The target was a Roadblock/LAMTOR2 domain-containing protein from the Terrabacteria group.

Target sequence: MALRTLLQELILDDARAAAVGGMDGTLVEAVVKEGGVDLGRMAADLATLMKLGAFCARKLDGGDLDAVSVTMDRLALLVMALTPEHFVAVVLRAGGNVARARLAIKKRRSELVEQLT

Starting antibody Fv, with its heavy chain (HC) and light chain (LC) each numbered sequentially: VH: EVQLQESGPSLVKPSQTLSLTCSVTGDSVSSKRWSWIRKFPGNKLEYMGYIYFTGYTSYHPSLKSRISITRDTSKNQYYLQLNSVTTEDTATYYCASSYLDVWGAGTTVTVSS VL: DIVLTQSPATLSVTPGDSVSLSCRASQSILFDLHWYQQKSHESPRLLIKYVDLLQSGIPSRFSGSGSGTDFTLSINSVETEDFGMYFCQQNYNGKVTFGGGTKLEIK

Folding the sequences together gives this model.
């Protein structure tokens, strides 16, 4: 299944956009629901967020970073590690179900990772 | 306590395939990241690549056409395969854990006729 | 690739001297810089992770500092068991590279 199609499957009722990026700041693929957030333009910023999250995990002796979520007045952002070099991000509406989005990504992790070869 | 042990041949002829095994105890090769590194005779270290718990692999660009890292979860082992070796592949080969905090003892491989 | 440049290539000292080893990154790696020691006939040993976090069992005479592109490993009062190779290592984008190493040898 193509990466774009897998990302479209992450666009649940409350999701507005999804993207896969590299920790080096590159964009791999992005999809957006109508009039939405362009996560593609944020690939480098999302990578920086994940690196800072990994540092916090180190300081807490928490192991590998799994996910970072950012709750905002109008949106929620979930970023999850896919490989040591890649992440996937999903933007939700305010009050969106972050736990459901996380599960949706976990269910598709193997397929998402397969597309990154 | 995590421990890693390399095994395989110490002598390989040019153009052959180098195959090494890393046996892991105290942790699972189905979790985290597991690495292969080599040290050349001039004391230079090269990170060769890794296998991630999802099965994803990533390799040094100069090796990408001839390297393969695989695993066998039932034996708790992971493997290095390096095709078409030359004398420049003579090195001490190490397996190492996710954060490179635990290393095997290393195995010296000479590529020679 | 992120290149790590270590200097000097060789550092000759007398036991009791205090020394500093340099590692420079070709781009900012924030604090994703780690130090290893390798003595003859041994595997590399992690000394310090994330610039300044001294690992269990490593003597307190070892310390690290720096950020961004410039990093330093310091050894206060070198002991005879400290001679050997020292490597810096980074994993900033999930791809590991090593520096070229500094050989610490007896003067």
């Amino acid at each position: 299944m193509a990466l774009r199609t897998l990302l479209q499957e992450l666009i649940l009722d409350d999701a507005r956009a999804a993207a896969v990026g590299g920790m080096d700041g590159t964009l791999v693929e992005a999809v957006v629901k109508e009039g939405g957030v362009d996560l593609g333009r944020m690939a480098a910023d999302l990578a920086t967020l994940m690196k800072l999250g990994a540092f916090c995990a180190r300081k807490l002796d928490g192991g590998d970073l799994d996910a970072v979520s950012v709750t905002m007045d109008r949106l929620a952002l979930l970023v999850m590690a896919l490989t040591p070099e890649h992440f996937v991000a999903v933007v939700l509406r305010a009050g969106g179900n972050v736990a459901r989005a996380r599960l949706a990504i976990k269910k598709r992790r193997s397929e998402l990772v397969e597309q990154l070869t | 306590e995590v421990q890693l042990q390399e095994s395989g041949p110490s002598l390989v002829k040019p153009s052959q395939t180098l195959s090494l095994t890393c046996s892991v105890t105290g942790d699972s090769v189905s979790s985290k990241r597991w690495s292969w590194i080599r040290k050349f005779p001039g004391n230079k270290l090269e990170y060769m690549g890794y296998i991630y718990f999802t099965g994803y692999t990533s390799y040094h660009p100069s090796l990408k056409s001839r390297i393969s890292i695989t695993r066998d979860t039932s034996k708790n082992q992971y493997y290095l395969q390096l095709n078409s070796v030359t004398t420049e592949d003579t090195a001490t080969y190490y397996c190492a854990s996710s954060y490179l905090d635990v290393w095997g003892a290393g195995t010296t491989v000479t590529v020679s006729s | 690739d992120i290149v790590l440049t270590q200097s000097p290539a060789t550092l000759s000292v007398t036991p009791g001297d205090s020394v500093s080893l340099s590692c420079r990154a070709s781009q900012s790696i924030l604090f994703d810089l780690h130090w290893y020691q390798q003595k003859s006939h041994e595997s590399p040993r992690l000394l310090i992770k994330y610039v300044d976090l001294l690992q269990s069992g490593i003597p307190s005479r070892f310390s690290g500092s720096g950020s961004g592109t410039d990093f330093t490993l310091s050894i206060n009062s070198v002991e005879t068991e400290d001679f050997g190779m020292y490597f810096c290592q980074q994993n900033y984008n999930g791809k590991v590279t090593f520096g070229g190493g500094t050989k610490l040898e007896i003067k």

All structures and binding outcomes here were computed, and none was checked by experiment.

The first mutant combined LC Asp52 to Thr, in CDR-L2, with LC Tyr92 to Ile, in CDR-L3. Asp52 had no lasting contact with the target, while Tyr92 lay against the target's helical Lys51. After these replacements, the binder was predicted to hold on more tightly than the starting design, and it became the best design so far. Ile92 still met Lys51, and Thr52 made no stable contact. The contacts did not explain the gain, and neither replacement could be credited alone.

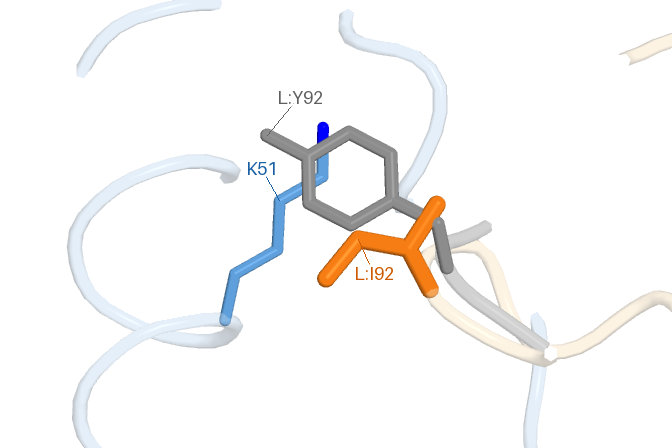
LC Tyr92 to Ile beside target Lys51, with the old side chain in gray, the new one in orange and target residues in blue. The close-ups each come from a single predicted structure, whose polar contacts are dashed; the description keeps to bonds found in a majority of the models.

HC Tyr52 to Ala was paired with HC Tyr99 to Asp. Tyr52, in CDR-H2, rested on target Thr83 and Pro84; Tyr99, in CDR-H3, contacted and hydrogen-bonded to target Arg58 and Asp64. Relative to the best design so far, predicted binding deteriorated sharply, and no reliable complex could be modelled. Losing two rings probably removed much contact surface, and Asp99 may also have repelled Asp64.

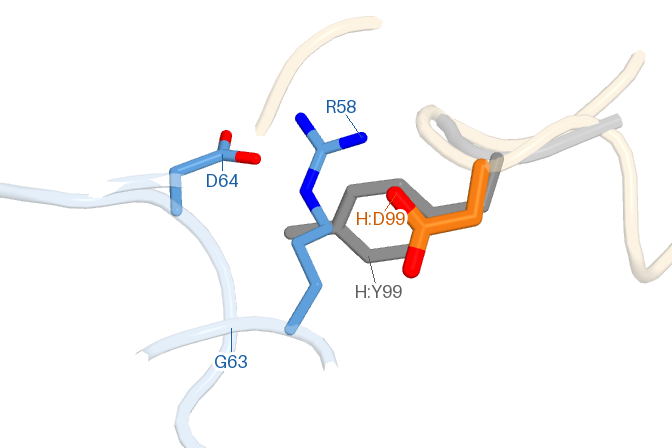
HC Tyr99 to Asp, with target Arg58, Gly63 and Asp64.

HC Ser58 to Met replaced a CDR-H2 residue that hydrogen-bonded to Glu85, in a target loop. The model made this likely a poorer binder than the best design so far. Methionine touched Glu85 but made no hydrogen bond, suggesting that the carboxylate was better served by a small hydroxyl than by added nonpolar surface.

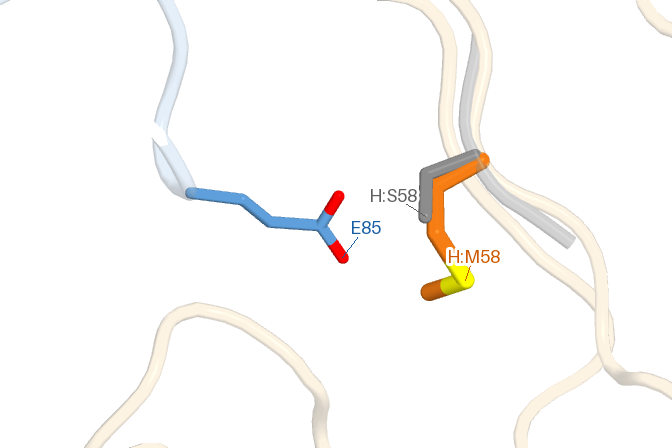
HC Ser58 to Met, with target Glu85.

HC Tyr99 to Leu came with LC Ile92 to Tyr, a return to the starting residue. Tyr99 bridged target Arg58 and Asp64, and Ile92 touched target Lys51. The resulting binder was expected to hold on more loosely than the best design so far. Tyr92 kept the Lys51 contact, whereas Leu99 reached only Arg58 and made no hydrogen bonds. Those missing bonds were a plausible cause, although the reversion may have contributed.

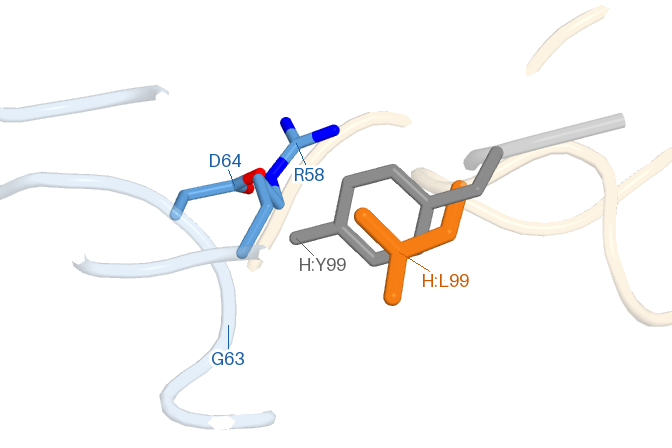
HC Tyr99 to Leu, with target Arg58, Gly63 and Asp64.

HC Tyr50 to Lys and HC Tyr52 to Ile altered two CDR-H2 rings together. Both bore on target Pro84, with Tyr50 also hydrogen-bonding to Glu85 and Tyr52 touching Thr83. Computed binding fell far below that of the best design so far, and the binder's placement became uncertain. Aromatic faces pack well against proline, and a flexible lysine and a branched isoleucine presumably could not supply that fit.

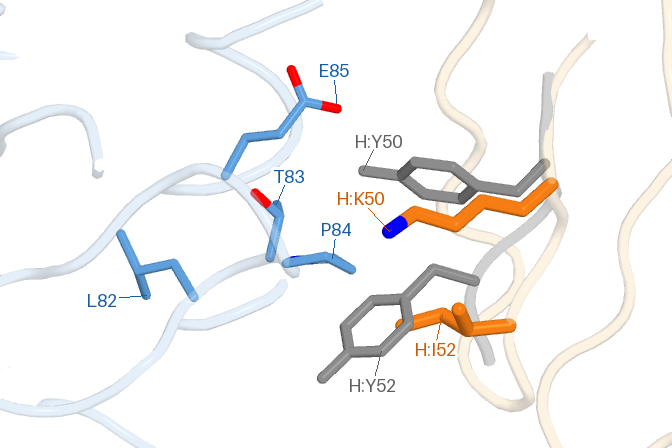
HC Tyr50 to Lys and HC Tyr52 to Ile, laid onto the earlier design's pose, with target Leu82, Thr83, Pro84 and Glu85.

LC Asn93 to Leu changed a CDR-L3 residue that sat against the target's Met23 and Asp24 loop and hydrogen-bonded to its Lys51. This mutant was predicted to be a poorer binder than the best design so far. Leucine, similar in size, touched all three residues but could not accept the hydrogen bond. Filling the space was apparently insufficient between two charged side chains.

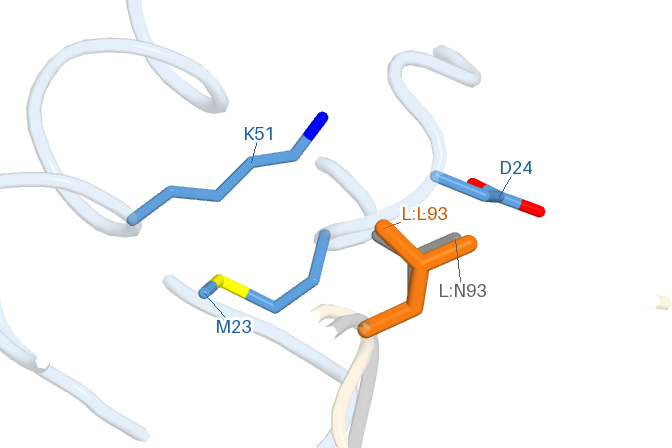
LC Asn93 to Leu, with target Met23, Asp24 and Lys51.

LC Asn93 to Gly removed the same side chain from its place among target Met23, Asp24 and Lys51. Afterward, the modelled binder gripped more loosely than the best design so far. Glycine only grazed Met23, Lys51, Pro84 and Glu85, and HC Tyr99 lost its hydrogen bond to the backbone of target Asp64. The loss of both packing and polar contacts probably accounted for the decline.

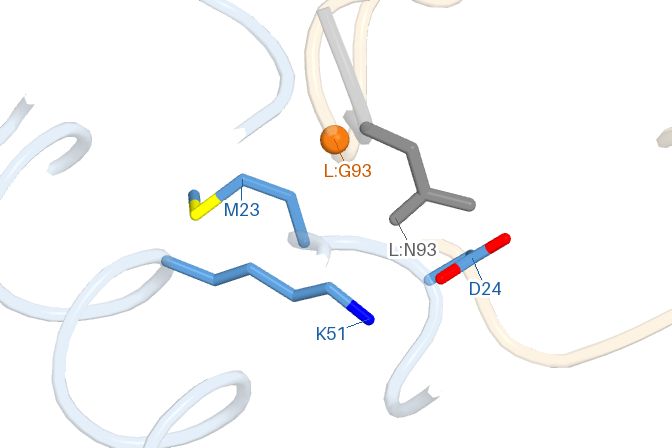
LC Asn93 to Gly, with target Met23, Asp24 and Lys51.

LC Leu53 to Trp enlarged a CDR-L2 residue that leaned on the target's helical Lys59. Predicted binding remained about the same, and the best design so far was retained. Tryptophan touched the same lysine and found no new partner, so its extra surface seemed to go unused.

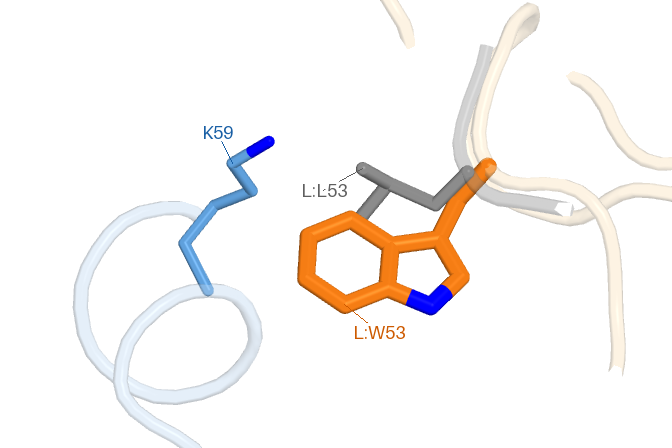
LC Leu53 to Trp, with target Lys59.

HC Tyr52 to Thr was combined with LC Tyr50 to Asn. The first tyrosine covered target Thr83 and Pro84; the second, in CDR-L2, lay on the target's helical Phe55 and Arg58 and hydrogen-bonded to the arginine. The prediction was for a far poorer binder than the best design so far, with no dependable binding arrangement. Small polar residues may have left both patches undercovered, though their separate effects were unknown.

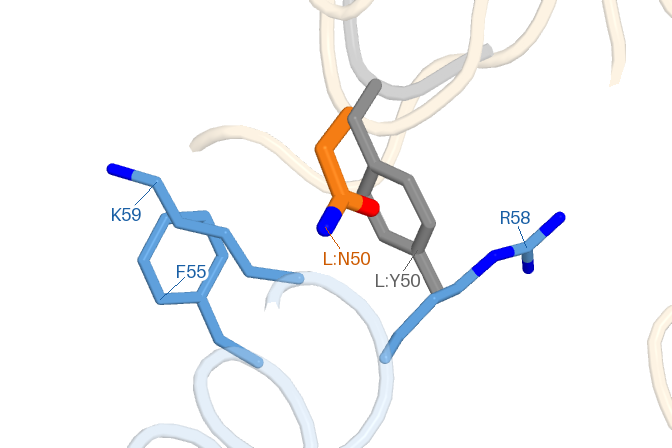
LC Tyr50 to Asn, with target Phe55, Arg58 and Lys59.

HC Tyr99 to Pro was joined by LC Asn93 to Asp. Tyr99 hydrogen-bonded to target Arg58 and Asp64, and Asn93 to target Lys51. With both replacements, the binder was computed to hold on less tightly than the best design so far. Asp93 stayed against Met23 and Asp24 and formed a salt bridge with Lys51, while Pro99 scarcely reached Arg58. The lost tyrosine contacts may have outweighed the new bridge, or Asp93 may itself have been unwelcome beside Asp24.

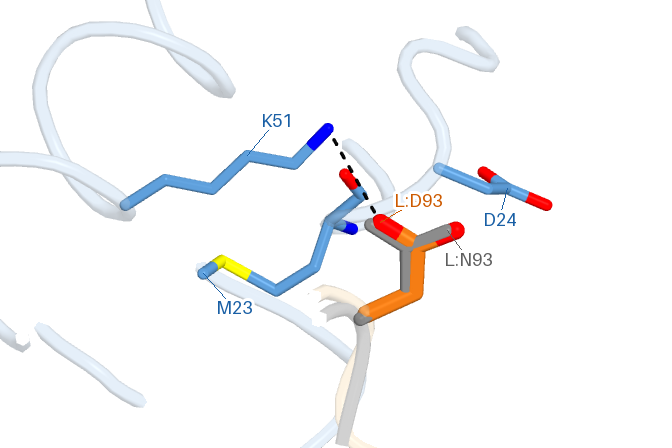
LC Asn93 to Asp, with target Met23, Asp24 and Lys51.

HC Thr54 to Trp put a large ring in CDR-H2 where threonine only brushed the target's helical Arg109 and Val113. Against the best design so far, predicted binding deteriorated. Tryptophan contacted target Leu82, Arg109, Ser110 and Val113 and hydrogen-bonded to the Leu82 backbone, while HC Arg33 and HC Tyr52 gained contacts with target Asp64. However, HC Tyr50 lost its bond to target Glu85, and HC Tyr56 left target His86 and Leu116. The bulk seemed to have shifted the binder at the expense of more useful contacts.

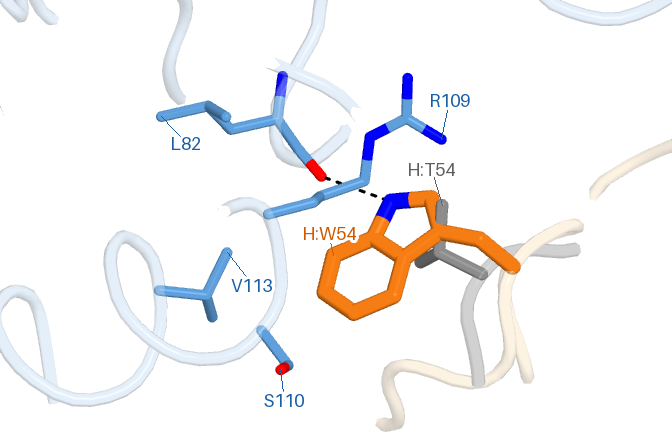
HC Thr54 to Trp, with the old binder laid onto the new pose beside target Leu82, Arg109, Ser110 and Val113.

LC Tyr50 to Leu exchanged the ring that lay on target Phe55 and hydrogen-bonded to Arg58 for an aliphatic side chain. The model rated this a better binder, and it became the best design so far. Leucine gave up that bond but contacted Phe55, Arg58 and Lys59. New hydrogen bonds joined LC His34 to target Arg58, HC Ser98 to target Asp64, and HC Tyr99 to the target's Gly63 backbone. The compact side chain probably let its neighbors settle closer while keeping the helix covered.

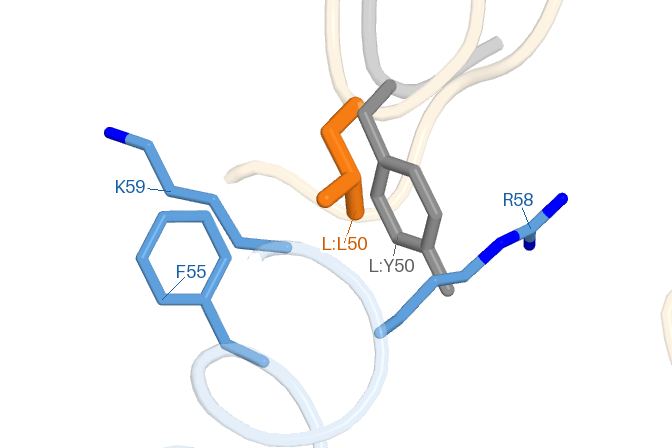
LC Tyr50 to Leu, with target Phe55, Arg58 and Lys59.

HC Tyr56 to Ser shortened a CDR-H2 residue spanning target Thr83, Val113, Leu116 and Thr117. The binder was then predicted to hold on more loosely than the best design so far, which now carried LC Leu50. Serine made only glancing contact with Thr83 and Val113. LC Leu30, Asp32 and Ile92 gained contact with target Phe55, and Leu30 left target Lys51. That rearrangement apparently did not compensate for uncovering a largely nonpolar patch.

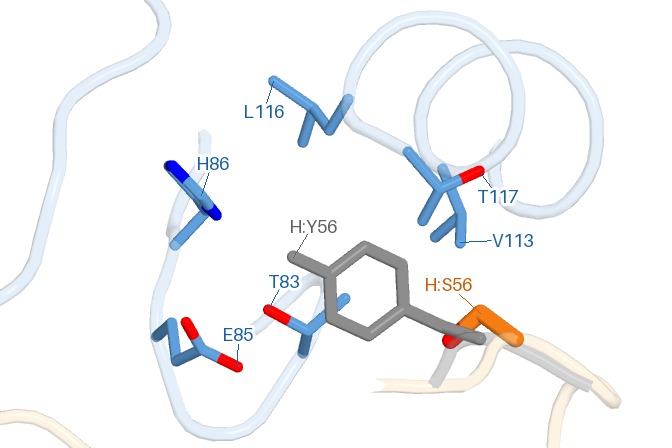
HC Tyr56 to Ser, with target Thr83, Glu85, His86, Val113, Leu116 and Thr117.

LC Asn93 to Gly was tried again, this time alongside LC Leu50, with the asparagine still touching target Met23 and Asp24 and bonded to Lys51. Relative to the best design so far, computed binding deteriorated greatly. Glycine barely reached Met23, Pro84 and Glu85; HC Ser98 lost its bond to target Asp64, and LC Leu30 lost contact with Lys51. In both backgrounds, the asparagine appeared to steady contacts beyond its own.

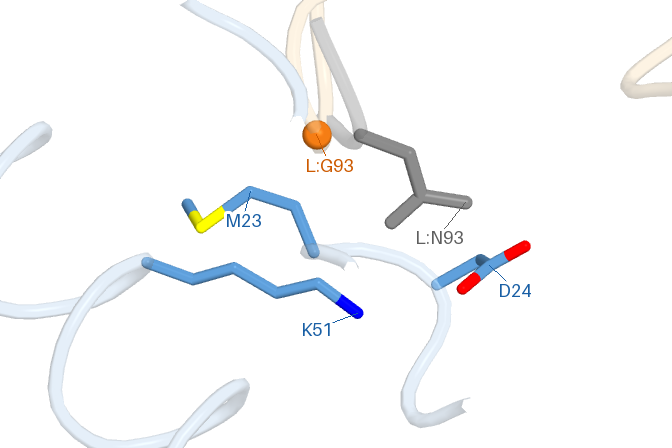
LC Asn93 to Gly in the LC Leu50 background, with target Met23, Asp24 and Lys51.

HC Tyr50 to Phe and HC Ser98 to Val each removed a hydroxyl. Tyr50 lay on target Pro84 and hydrogen-bonded to Glu85, while Ser98, in CDR-H3, bonded to target Asp64. This was expected to be a much poorer binder than the best design so far. Phe50 kept only Pro84, and Val98 hardly touched Asp64. HC Arg33 gained a salt bridge to Asp64 and HC Tyr56 a hydrogen bond to Glu85, but these evidently fell short, suggesting that one or both original hydroxyls mattered.

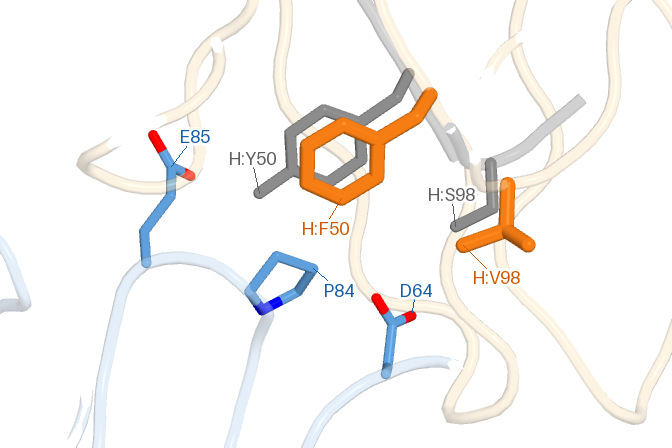
HC Tyr50 to Phe and HC Ser98 to Val, with target Asp64, Pro84 and Glu85.

HC Arg33 to Lys, in CDR-H1, accompanied HC Tyr50 to Asn. Both old residues pressed against target Pro84, and Tyr50 also bonded to Glu85. After the replacements, the predicted hold was far looser than that of the best design so far. Lys33 made a backbone hydrogen bond to target Asp64, Asn50 only skimmed Pro84, and HC Ser58 lost its bond to Glu85. A new salt bridge between HC Asp101 and target Arg58 probably could not offset the loosening around this loop.

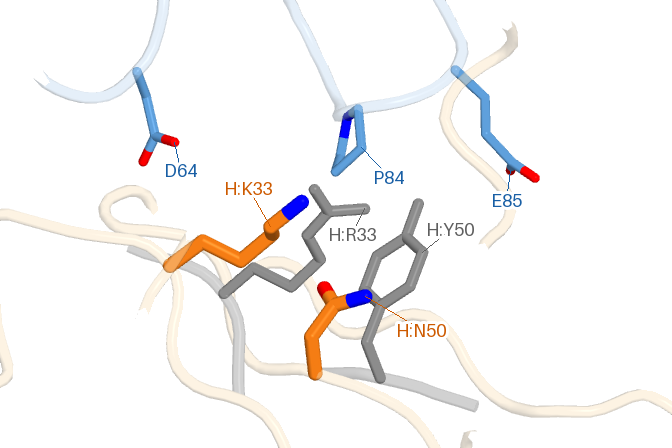
HC Arg33 to Lys and HC Tyr50 to Asn, with target Asp64, Pro84 and Glu85.

LC Leu50 to Trp enlarged the residue lying across target Phe55, Arg58 and Lys59. Predicted binding declined relative to the best design so far. Tryptophan kept Phe55 and Arg58 but lost Lys59, LC His34 parted from Arg58, and HC Ser98 lost its bond to target Asp64. As with tyrosine here, a large ring seemed to keep neighboring residues from their partners.

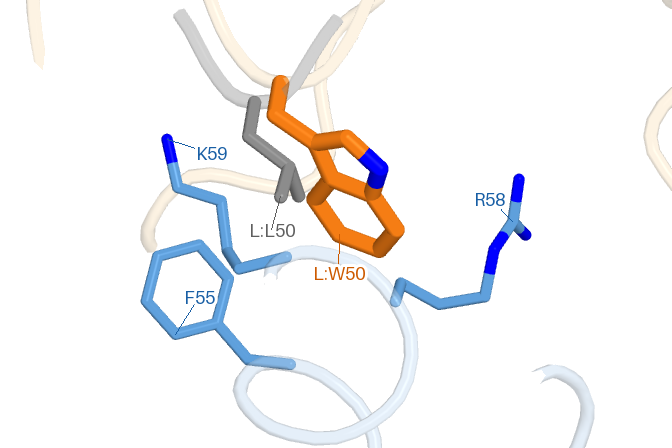
LC Leu50 to Trp, with target Phe55, Arg58 and Lys59.

The best design overall carried LC Tyr50 to Leu, LC Asp52 to Thr and LC Tyr92 to Ile. It was predicted to bind far better than the starting design, with a confidently modelled interface.

Final sequence: VH: EVQLQESGPSLVKPSQTLSLTCSVTGDSVSSKRWSWIRKFPGNKLEYMGYIYFTGYTSYHPSLKSRISITRDTSKNQYYLQLNSVTTEDTATYYCASSYLDVWGAGTTVTVSS VL: DIVLTQSPATLSVTPGDSVSLSCRASQSILFDLHWYQQKSHESPRLLIKLVTLLQSGIPSRFSGSGSGTDFTLSINSVETEDFGMYFCQQNINGKVTFGGGTKLEIK

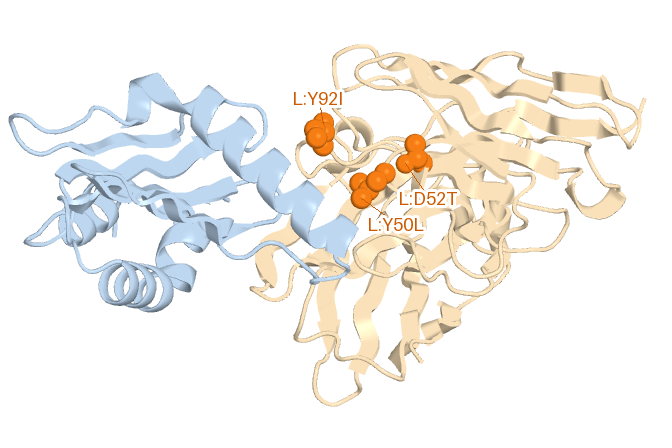
The whole final complex, with the target in pale blue, the binder in pale orange and the side chains that differ from the start as orange spheres.

Around target Thr83, Pro84 and Glu85, the predictions favored tyrosines at HC 50 and 52, with HC Arg33 against the proline, although these were replaced only in paired mutants. Glu85 took hydrogen bonds from HC Tyr50 and HC Ser58 and a salt bridge from LC Lys95. The adjoining Val113 and Leu116 patch favored the broad ring of HC Tyr56.

Along the target helix bearing Phe55, Arg58 and Lys59, the predictions favored compact, nonpolar leucine at LC 50, with LC Phe31 on Phe55 and LC His34 and LC Lys49 at Arg58. HC Ser98 and HC Tyr99 supplied hydrogen bonds to the neighboring Gly63 and Asp64 loop. Target Lys51 was best met by the polar amide of LC Asn93, flanked by nonpolar LC Ile92 and LC Leu30.

The predictions argued against tryptophan at LC 50 or HC 54, against shrinking HC Tyr56 or LC Asn93, and against trading the hydrogen bonds of HC Ser58 or LC Asn93 for nonpolar contact. Added contacts were no advantage when they displaced those already holding the target.